# Designing a minibinder for a Clostridioides difficile PRD domain-containing protein

Target sequence: MDSVKLFNYVNSSLFTIIELIDENLKSKFKLGYILHCSFMIERCFKNTTFPYNNITELISKNHELYSLIREAFKPTEAYFNILIPDEEIAYIIDMINEYLNK

Starting binder: EKIRYTYDDGGVSLRIHEENGKVTAKLILENGNVFEVEVPSEEMSDPELLEKVFNKLAEKLSDEDLNEDENLLLILVKIQVELAKQ

Here is the predicted structure of the unmutated complex.
């Protein structure tokens, strides 16, 4: 896996998501996001993705954010030829909600 | 002591070793700043271990550490990918 490509695609996904939410992105959130998503992409590549409980309720409550994250990661999925399961999107939703709502 | 992972590019280094059922990771930045974390090693696969180590290191890094080196995030991803190969 090319580390520069991995970083660039994950970083670009963040700009897509945050452009609509927060102009003053904290460096510590960016670090946590980039590291989490980089490990997530490896899990998708290896088919070792994490489960998530009550995923239908989470996605229903956060349908706009879910759709935005899906859009933001489409180039990443195409480049690495992977599909990010809803369960992994759910962890990203939790991370973003924690950042925005706290 | 059992060494699990090493990375060193001459500027940034990371060493992960196991002793007495615990895993210790030591990150040394180019400016000489040192970050050390401990992770229980019980029953984790190596990918799970690496992710926990990186999460704990991320908790110790400050905004100042991250702002001082704009390439630090890329370097951390490079280390993650390199260690995943070992």
């Amino acid at each position: 896996m090319d580390s520069v490509k991995l970083f660039n695609y994950v970083n670009s996904s963040l700009f897509t998501i945050i452009e609509l939410i927060d102009e003053n992105l904290k460096s510590k959130f960016k670090l946590g996001y980039i590291l989490h998503c980089s490990f997530m992409i490896e899990r998708c590549f290896k088919n070792t993705t994490f489960p998530y409980n009550n995923i239908t309720e989470l996605i229903s409550k956060n349908h706009e954010l879910y759709s935005l994250i899906r859009e933001a990661f489409k180039p990443t999925e195409a480049y690495f030829n992977i599909l990010i399961p809803d369960e992994e999107i759910a962890y990203i939703i939790d991370m973003i909600n924690e950042y925005l709502n706290k | 002591e059992k060494i699990r992972y090493t990375y060193d590019d001459g500027g940034v280094s990371l060493r992960i070793h196991e002793e007495n059922g615990k895993v210790t990771a030591k990150l040394i930045l180019e400016n000489g700043n040192v970050f050390e974390v401990e992770v229980p090693s019980e029953e984790m696969s190596d990918p799970e271990l690496l992710e926990k180590v990186f999460n704990k290191l991320a908790e110790k890094l400050s905004d100042e550490d991250l702002n001082e080196d704009e390439n630090l995030l890329l370097i951390l991803v490079k280390i993650q990918v390199e260690l995943a190969k070992q």

All structures and binding outcomes here are computed predictions, not measurements.

## Around target Leu35, Phe39 and Glu42

Problem: Binder Phe54 rests on target Leu35 and Phe39, and loop residue Leu66 on target Ser27, Lys28 and Leu31. In which direction does p.Phe54Ile/p.Leu66Phe push predicted binding?

Solution: Sharply downward. Ile54 keeps both partners, but Phe66 reaches only Leu31, and binder Gln80 loses its hydrogen bond to target Glu42. Either reshaped side chain could be unsettling the fit.

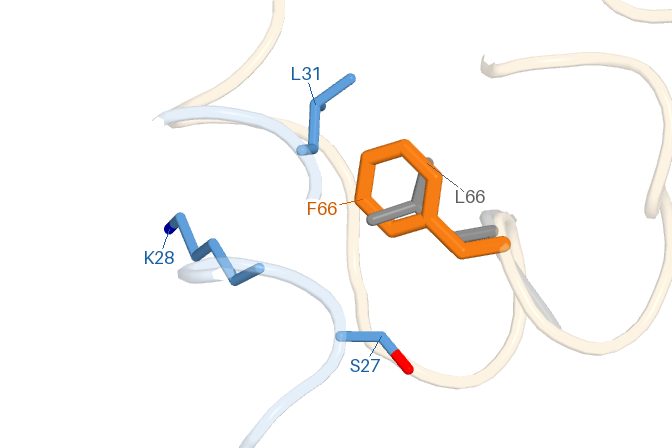
Position 66 in p.Leu66Phe beside target Ser27, Lys28 and Leu31, with the old side chain gray, the new one orange and target residues blue. Dashes in these pictures mark polar contacts in a single prediction; the discussion ignores those that don't recur across predictions.

Problem: Binder Glu51 touches target Phe39 and forms a salt bridge with Arg43, Phe54 covers target Leu35 and Phe39, and Lys78 meets target Ser3. Should I worry that p.Glu51Lys/p.Phe54Leu/p.Lys78Met might wreck binding?

Solution: Yes, binding is predicted to worsen greatly, and no reliable complex emerges. A positive charge facing Arg43 is one suspect among three substitutions.

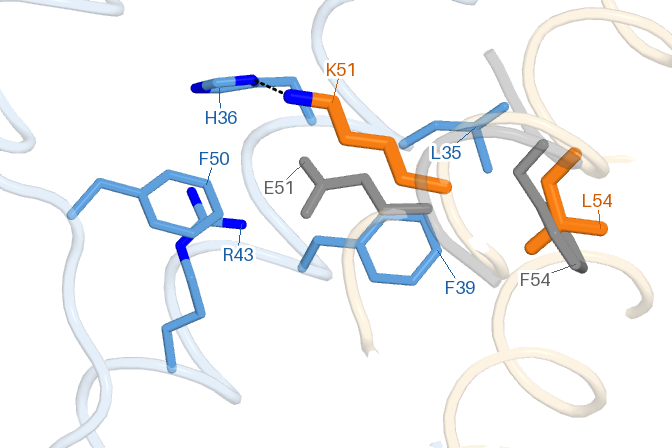
Substitutions p.Glu51Lys/p.Phe54Leu with target Leu35, Phe39 and Arg43.

Problem: Ala84, on the binder's second helix, only grazes target Glu42. Would ordering p.Ala84Ser give me a better binder?

Solution: Yes, a better predicted binder, and it becomes the parent sequence on which the next variants are built. Ser84 hydrogen-bonds to Glu42, so the gain probably comes from offering that carboxylate a hydroxyl while adding little bulk.

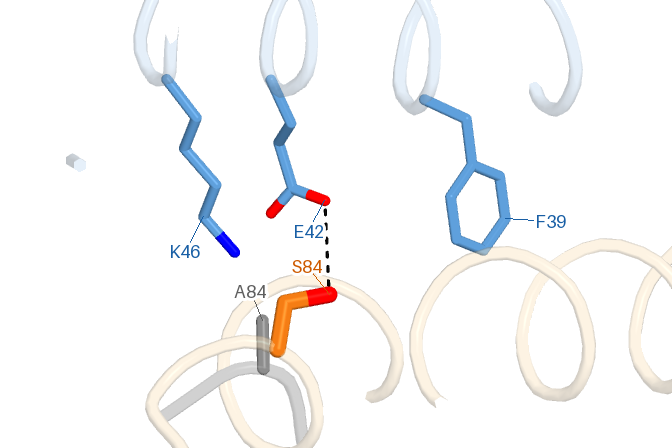
Substitution p.Ala84Ser with target Phe39, Glu42 and Lys46.

Problem: Binder Glu51 pairs with target Arg43, Phe54 lies on target Phe39, and Gln80 hydrogen-bonds to target Glu42 and the Ser38 backbone. Is binding preserved in p.Glu51Asp/p.Phe54Met/p.Gln80Val?

Solution: Yes, predicted binding is essentially preserved, and the parent sequence stays. Asp51 trades Arg43 for a hydrogen bond to target His36 and contact with Phe50. Met54 still covers Phe39, while Val80 touches Ser38 and Phe39 without hydrogen bonds. Gains and losses may cancel.

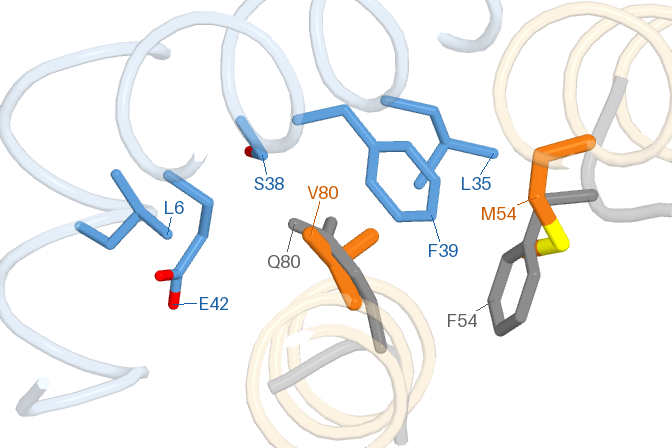
Substitutions p.Phe54Met/p.Gln80Val with target Leu35, Ser38, Phe39 and Glu42.

Problem: Phe54, on the binder's first helix, sits against target Phe39. Which way does p.Phe54Thr alone move predicted binding?

Solution: Far downward. Thr54 touches target Leu35 but misses Phe39. A short, polar side chain probably cannot cover this hydrophobic surface as phenylalanine or methionine can.

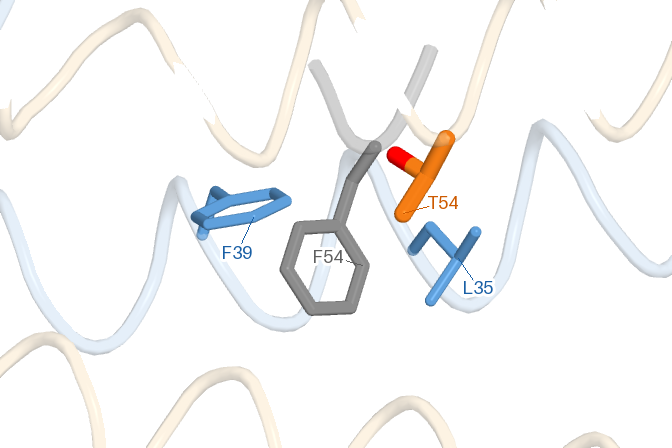
Substitution p.Phe54Thr with target Leu35 and Phe39.

Problem: Binder Val81 contacts target Ser3, and Ser84 hydrogen-bonds to target Glu42. Is p.Val81Lys/p.Ser84Asn cause for concern?

Solution: Yes, a large loss of binding is predicted. Lys81 adds a hydrogen bond to the target's Met1 backbone, and the Asn84 backbone bonds to target Lys46, but the link from position 84 to Glu42 disappears. That may matter, as may the long, charged side chain at 81.

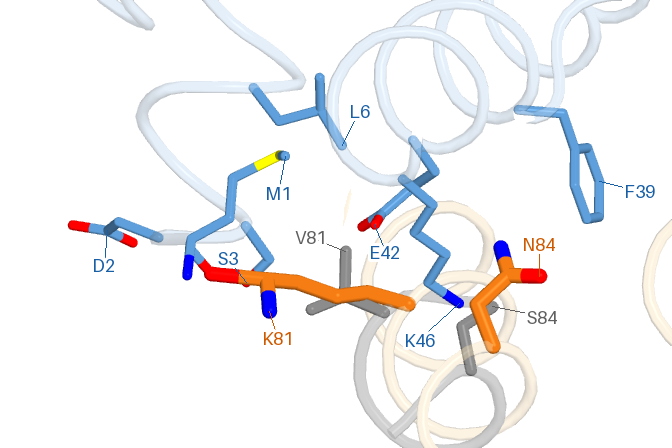
Substitutions p.Val81Lys/p.Ser84Asn with target Met1, Ser3, Glu42 and Lys46.

## Binder position 51 and the two helices

Problem: Binder Leu50 and Glu51 lean on target Phe39, Glu51 also pairs with Arg43, and Leu76 brushes target Leu31 and Leu35. Would p.Leu50Lys/p.Glu51Asp/p.Leu76Tyr be a better binder to order?

Solution: No, a much worse one is predicted, with no dependable binding position. Asp51 appeared earlier without a net loss, so suspicion leans toward the charge at 50 or the bulk at 76.

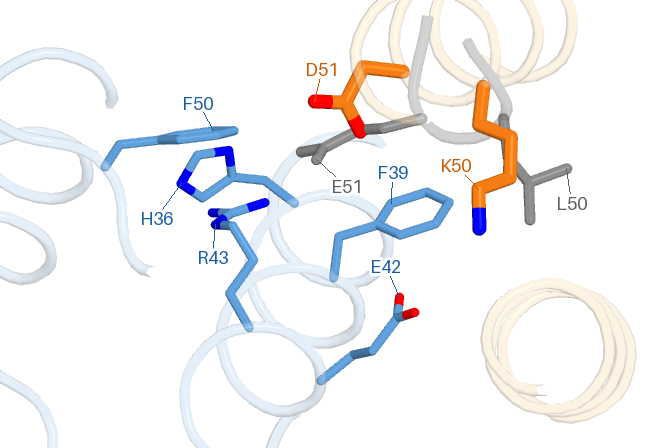
Substitutions p.Leu50Lys/p.Glu51Asp with target His36, Phe39 and Arg43.

Problem: Binder Glu51 meets target Phe39 and Arg43, while Ile75 has no consistent target partner. Does binding survive p.Glu51Asp/p.Ile75Thr?

Solution: No, predicted binding is greatly reduced, and the binder's placement becomes uncertain. Contacts do not explain this. Threonine, more polar than isoleucine, might weaken the binder's own fold.

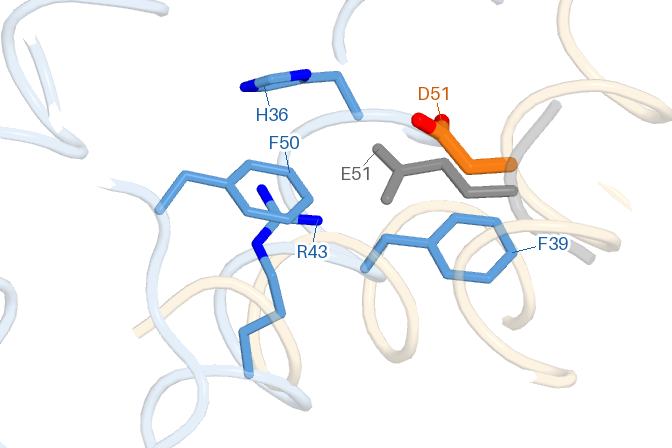
Substitution p.Glu51Asp, laid onto the parent's pose, with target His36, Phe39, Arg43 and Phe50.

Problem: Binder Glu51 forms its salt bridge with target Arg43, and Lys60 skims target Lys28. In which direction does p.Glu51Arg/p.Lys60Phe push predicted binding?

Solution: Steeply downward. Arg51 still touches target Phe39 but brings a positive charge close to Arg43, and Phe60 finds no lasting partner. Repulsion is plausible and would fit the earlier lysine variant, though neither isolates position 51.

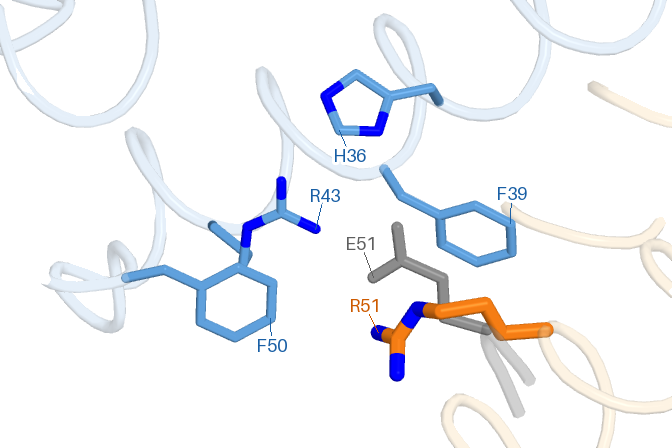
Substitution p.Glu51Arg with target His36, Phe39 and Arg43.

Problem: Binder Phe54 covers target Phe39, and Leu76 lightly touches target Leu31 and Leu35. Should I worry about p.Phe54Ser/p.Leu76Asp?

Solution: Yes, binding is predicted to be far worse, and no trustworthy arrangement appears. Serine probably shares threonine's shortcomings at 54, while aspartate would put a charge beside two leucines.

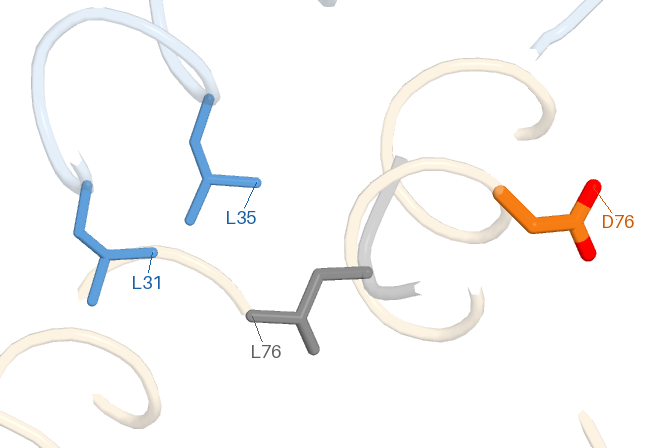
Substitution p.Leu76Asp, laid onto the parent's pose, with target Leu31 and Leu35.

Problem: Leu74, on the binder's second helix, lies against target Val4 and Phe7. Would ordering p.Leu74Gly give me a better binder?

Solution: No, a worse binder is predicted. Gly74 hardly reaches Phe7, and binder Lys78 leaves target Ser3. Removing the side chain probably uncovers the aromatic ring, and glycine also tends to loosen helices.

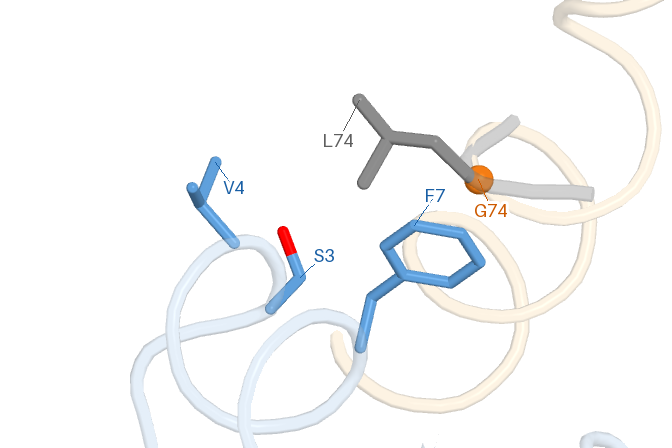
Substitution p.Leu74Gly with target Ser3, Val4 and Phe7.

Problem: Val23, in a binder strand, makes no regular target contact, while Glu51 meets target Phe39 and Arg43. Is binding preserved in p.Val23Ala/p.Glu51Asp?

Solution: Preserved and improved, as predicted, so this becomes the parent sequence. Asp51 again hydrogen-bonds to target His36 and touches Phe50. Binder Pro47 and Glu48 also reach Phe50, while several backbone bonds from the binder to target Lys28 vanish. The shorter acid may let the helix settle differently, although Ala23, still away from the target, could contribute indirectly.

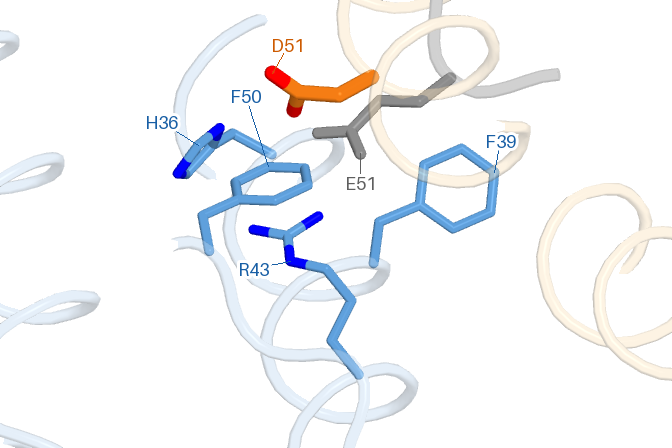
Substitution p.Glu51Asp with target His36, Phe39, Arg43 and Phe50.

## Around target Phe7, Lys28 and Leu31

Problem: Binder Leu49 has no consistent target partner, Ser62 touches target Lys28, and Leu74 rests on target Phe7. Which way does p.Leu49Ile/p.Ser62Met/p.Leu74Lys move predicted binding?

Solution: Upward, and all three substitutions enter the parent sequence. Met62 spans Lys28 and Leu31, Lys74 keeps Phe7, and Ile49 remains off the interface. Binder Leu73 also gains target Lys30 and Leu35. Methionine may add hydrophobic coverage while lysine's carbon chain stands in for leucine, but their contributions cannot be separated.

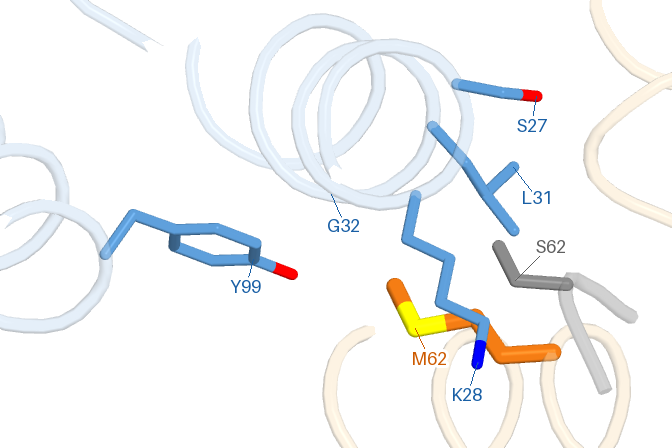
Substitution p.Ser62Met with target Lys28, Leu31 and Gly32.

Problem: Binder Glu70 touches target Phe7, Val77 nestles among target Leu6, Phe7 and Ser38, and Val81 meets target Met1 and Ser3. Might p.Glu70His/p.Val77Ser/p.Val81Ile wreck binding?

Solution: Yes, binding is predicted to deteriorate badly, leaving no credible docked structure. Serine may be too small and polar for the site at 77, though the other substitutions could share responsibility.

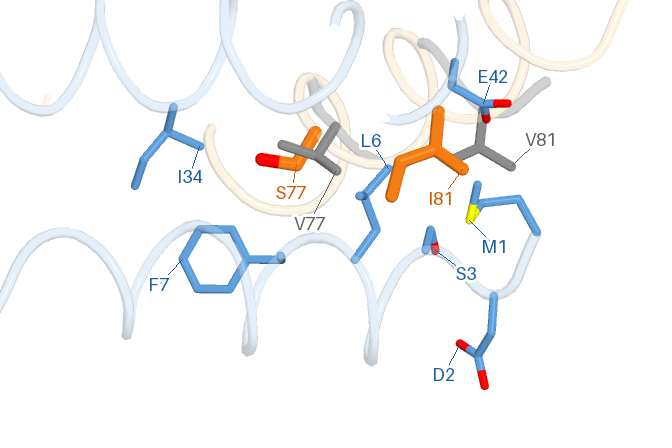
Substitutions p.Val77Ser/p.Val81Ile, laid onto the parent's pose, with target Met1, Ser3, Leu6 and Phe7.

Problem: Binder Pro47 contacts target Arg43 and Phe50, Leu50 contacts target Phe39, and Ala58 faces target Leu31. Would ordering p.Pro47Glu/p.Leu50Val/p.Ala58His give me a better binder?

Solution: No, a far weaker binder is expected, and its position is unresolved. Histidine might crowd Leu31, or the other substitutions might disturb the start of the first helix.

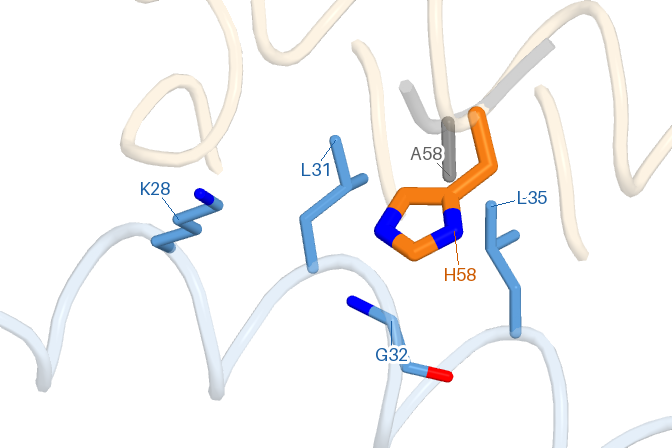
Substitution p.Ala58His with target Lys28, Leu31, Gly32 and Leu35.

Problem: Binder Ile49 stays off the target, Met62 covers target Lys28 and Leu31, and Gln80 touches target Leu35 and Phe39 while hydrogen-bonding to the Leu35 backbone. Is binding preserved in p.Ile49Ala/p.Met62Ile/p.Gln80Ala?

Solution: No, predicted binding falls sharply. Ile62 keeps both partners and Ala49 has none, but Ala80 retains only Phe39. Binder Asp51 swaps target His36 for Arg43. Poorer coverage of Leu35 may contribute; the missing hydrogen bond is less persuasive, since the Val80 variant also lacked one.

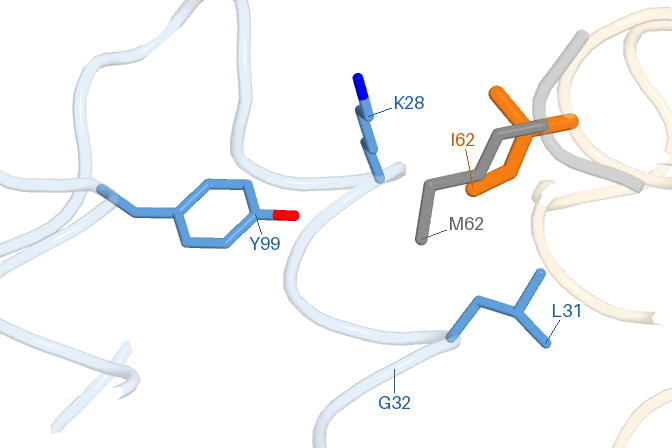
Substitution p.Met62Ile with target Lys28, Leu31 and Gly32.

Problem: Binder Glu48 touches target Phe50, and Met62 lies across target Lys28 and Leu31. In which direction does p.Glu48Tyr/p.Met62Tyr push predicted binding?

Solution: Strongly downward. Tyr48 reaches target Arg43 and Tyr91 as well as Phe50, but Tyr62 loses Leu31 and binder Asp51 leaves Phe50. The bulky rings may displace the helix, offsetting the added contacts.

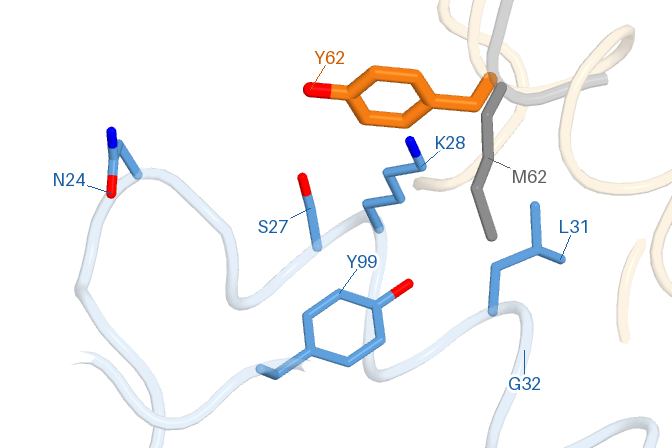
Substitution p.Met62Tyr with target Ser27, Lys28 and Leu31.

Problem: Binder Val77 sits among target Leu6, Phe7 and Ser38. Should I worry about p.Val77Ile?

Solution: Yes, binding is predicted to worsen greatly. Ile77 keeps those partners and adds target Ile34 and Leu35, yet binder Leu73 loses target Lys30 and Leu31, and Lys78 loses target Ser3. The extra carbon probably overfills a snug site and shifts the helix.

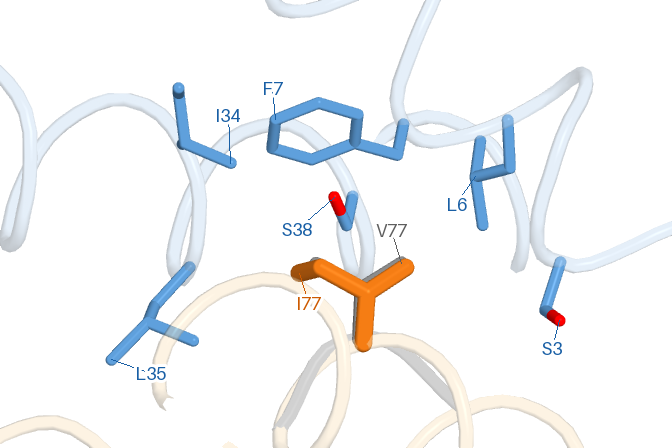
Substitution p.Val77Ile with target Leu6, Phe7, Ile34, Leu35 and Ser38.

## The whole interface

The best design is p.Val23Ala/p.Leu49Ile/p.Glu51Asp/p.Ser62Met/p.Leu74Lys/p.Ala84Ser. Its interface is modelled confidently, and it is predicted to bind far better than the starting binder.

Final binder: EKIRYTYDDGGVSLRIHEENGKATAKLILENGNVFEVEVPSEEMSDPEILDKVFNKLAEKLMDEDLNEDENLLKILVKIQVELSKQ

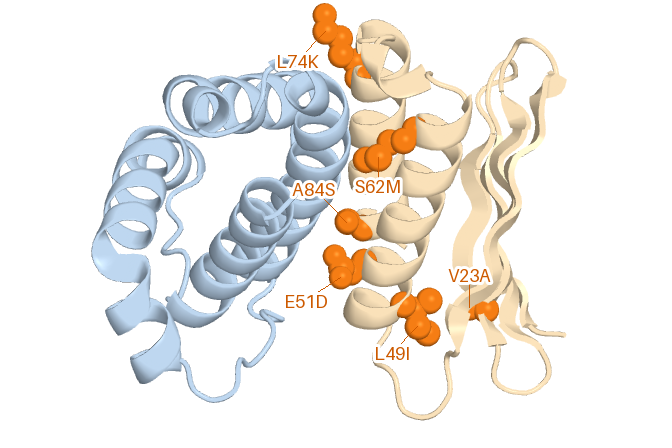
The final complex, with the target pale blue, the binder pale orange and side chains that differ from the start as orange spheres.

The predictions favor two binder helices fitted closely over target Phe7, Leu31, Leu35 and Phe39. On the first, they favor a large hydrophobic residue at 54, with Leu50 beside it, a small Ala58 and a flexible Met62. On the second, Leu73 spans target Phe7 and Leu31, Leu76 and Gln80 meet Leu35, and 77 seems to need valine's size. Position 74 appears to need enough side chain to reach Phe7, whether leucine or lysine.

At the edges, the predictions favor an acid at binder position 51, with aspartate reaching target His36, and serine at 84 beside target Glu42 and Lys46. In the connecting loop, binder Asn67 and Glu68 hydrogen-bond to target Ser27.

Single substitutions argue against threonine at 54, glycine at 74 and isoleucine at 77. Combined variants suggest, less firmly, avoiding positive charge at 51, charge at 50 or 76, and bulky rings at 58 or 62. For predicted binding to this target, fit appears to matter more than extra contacts.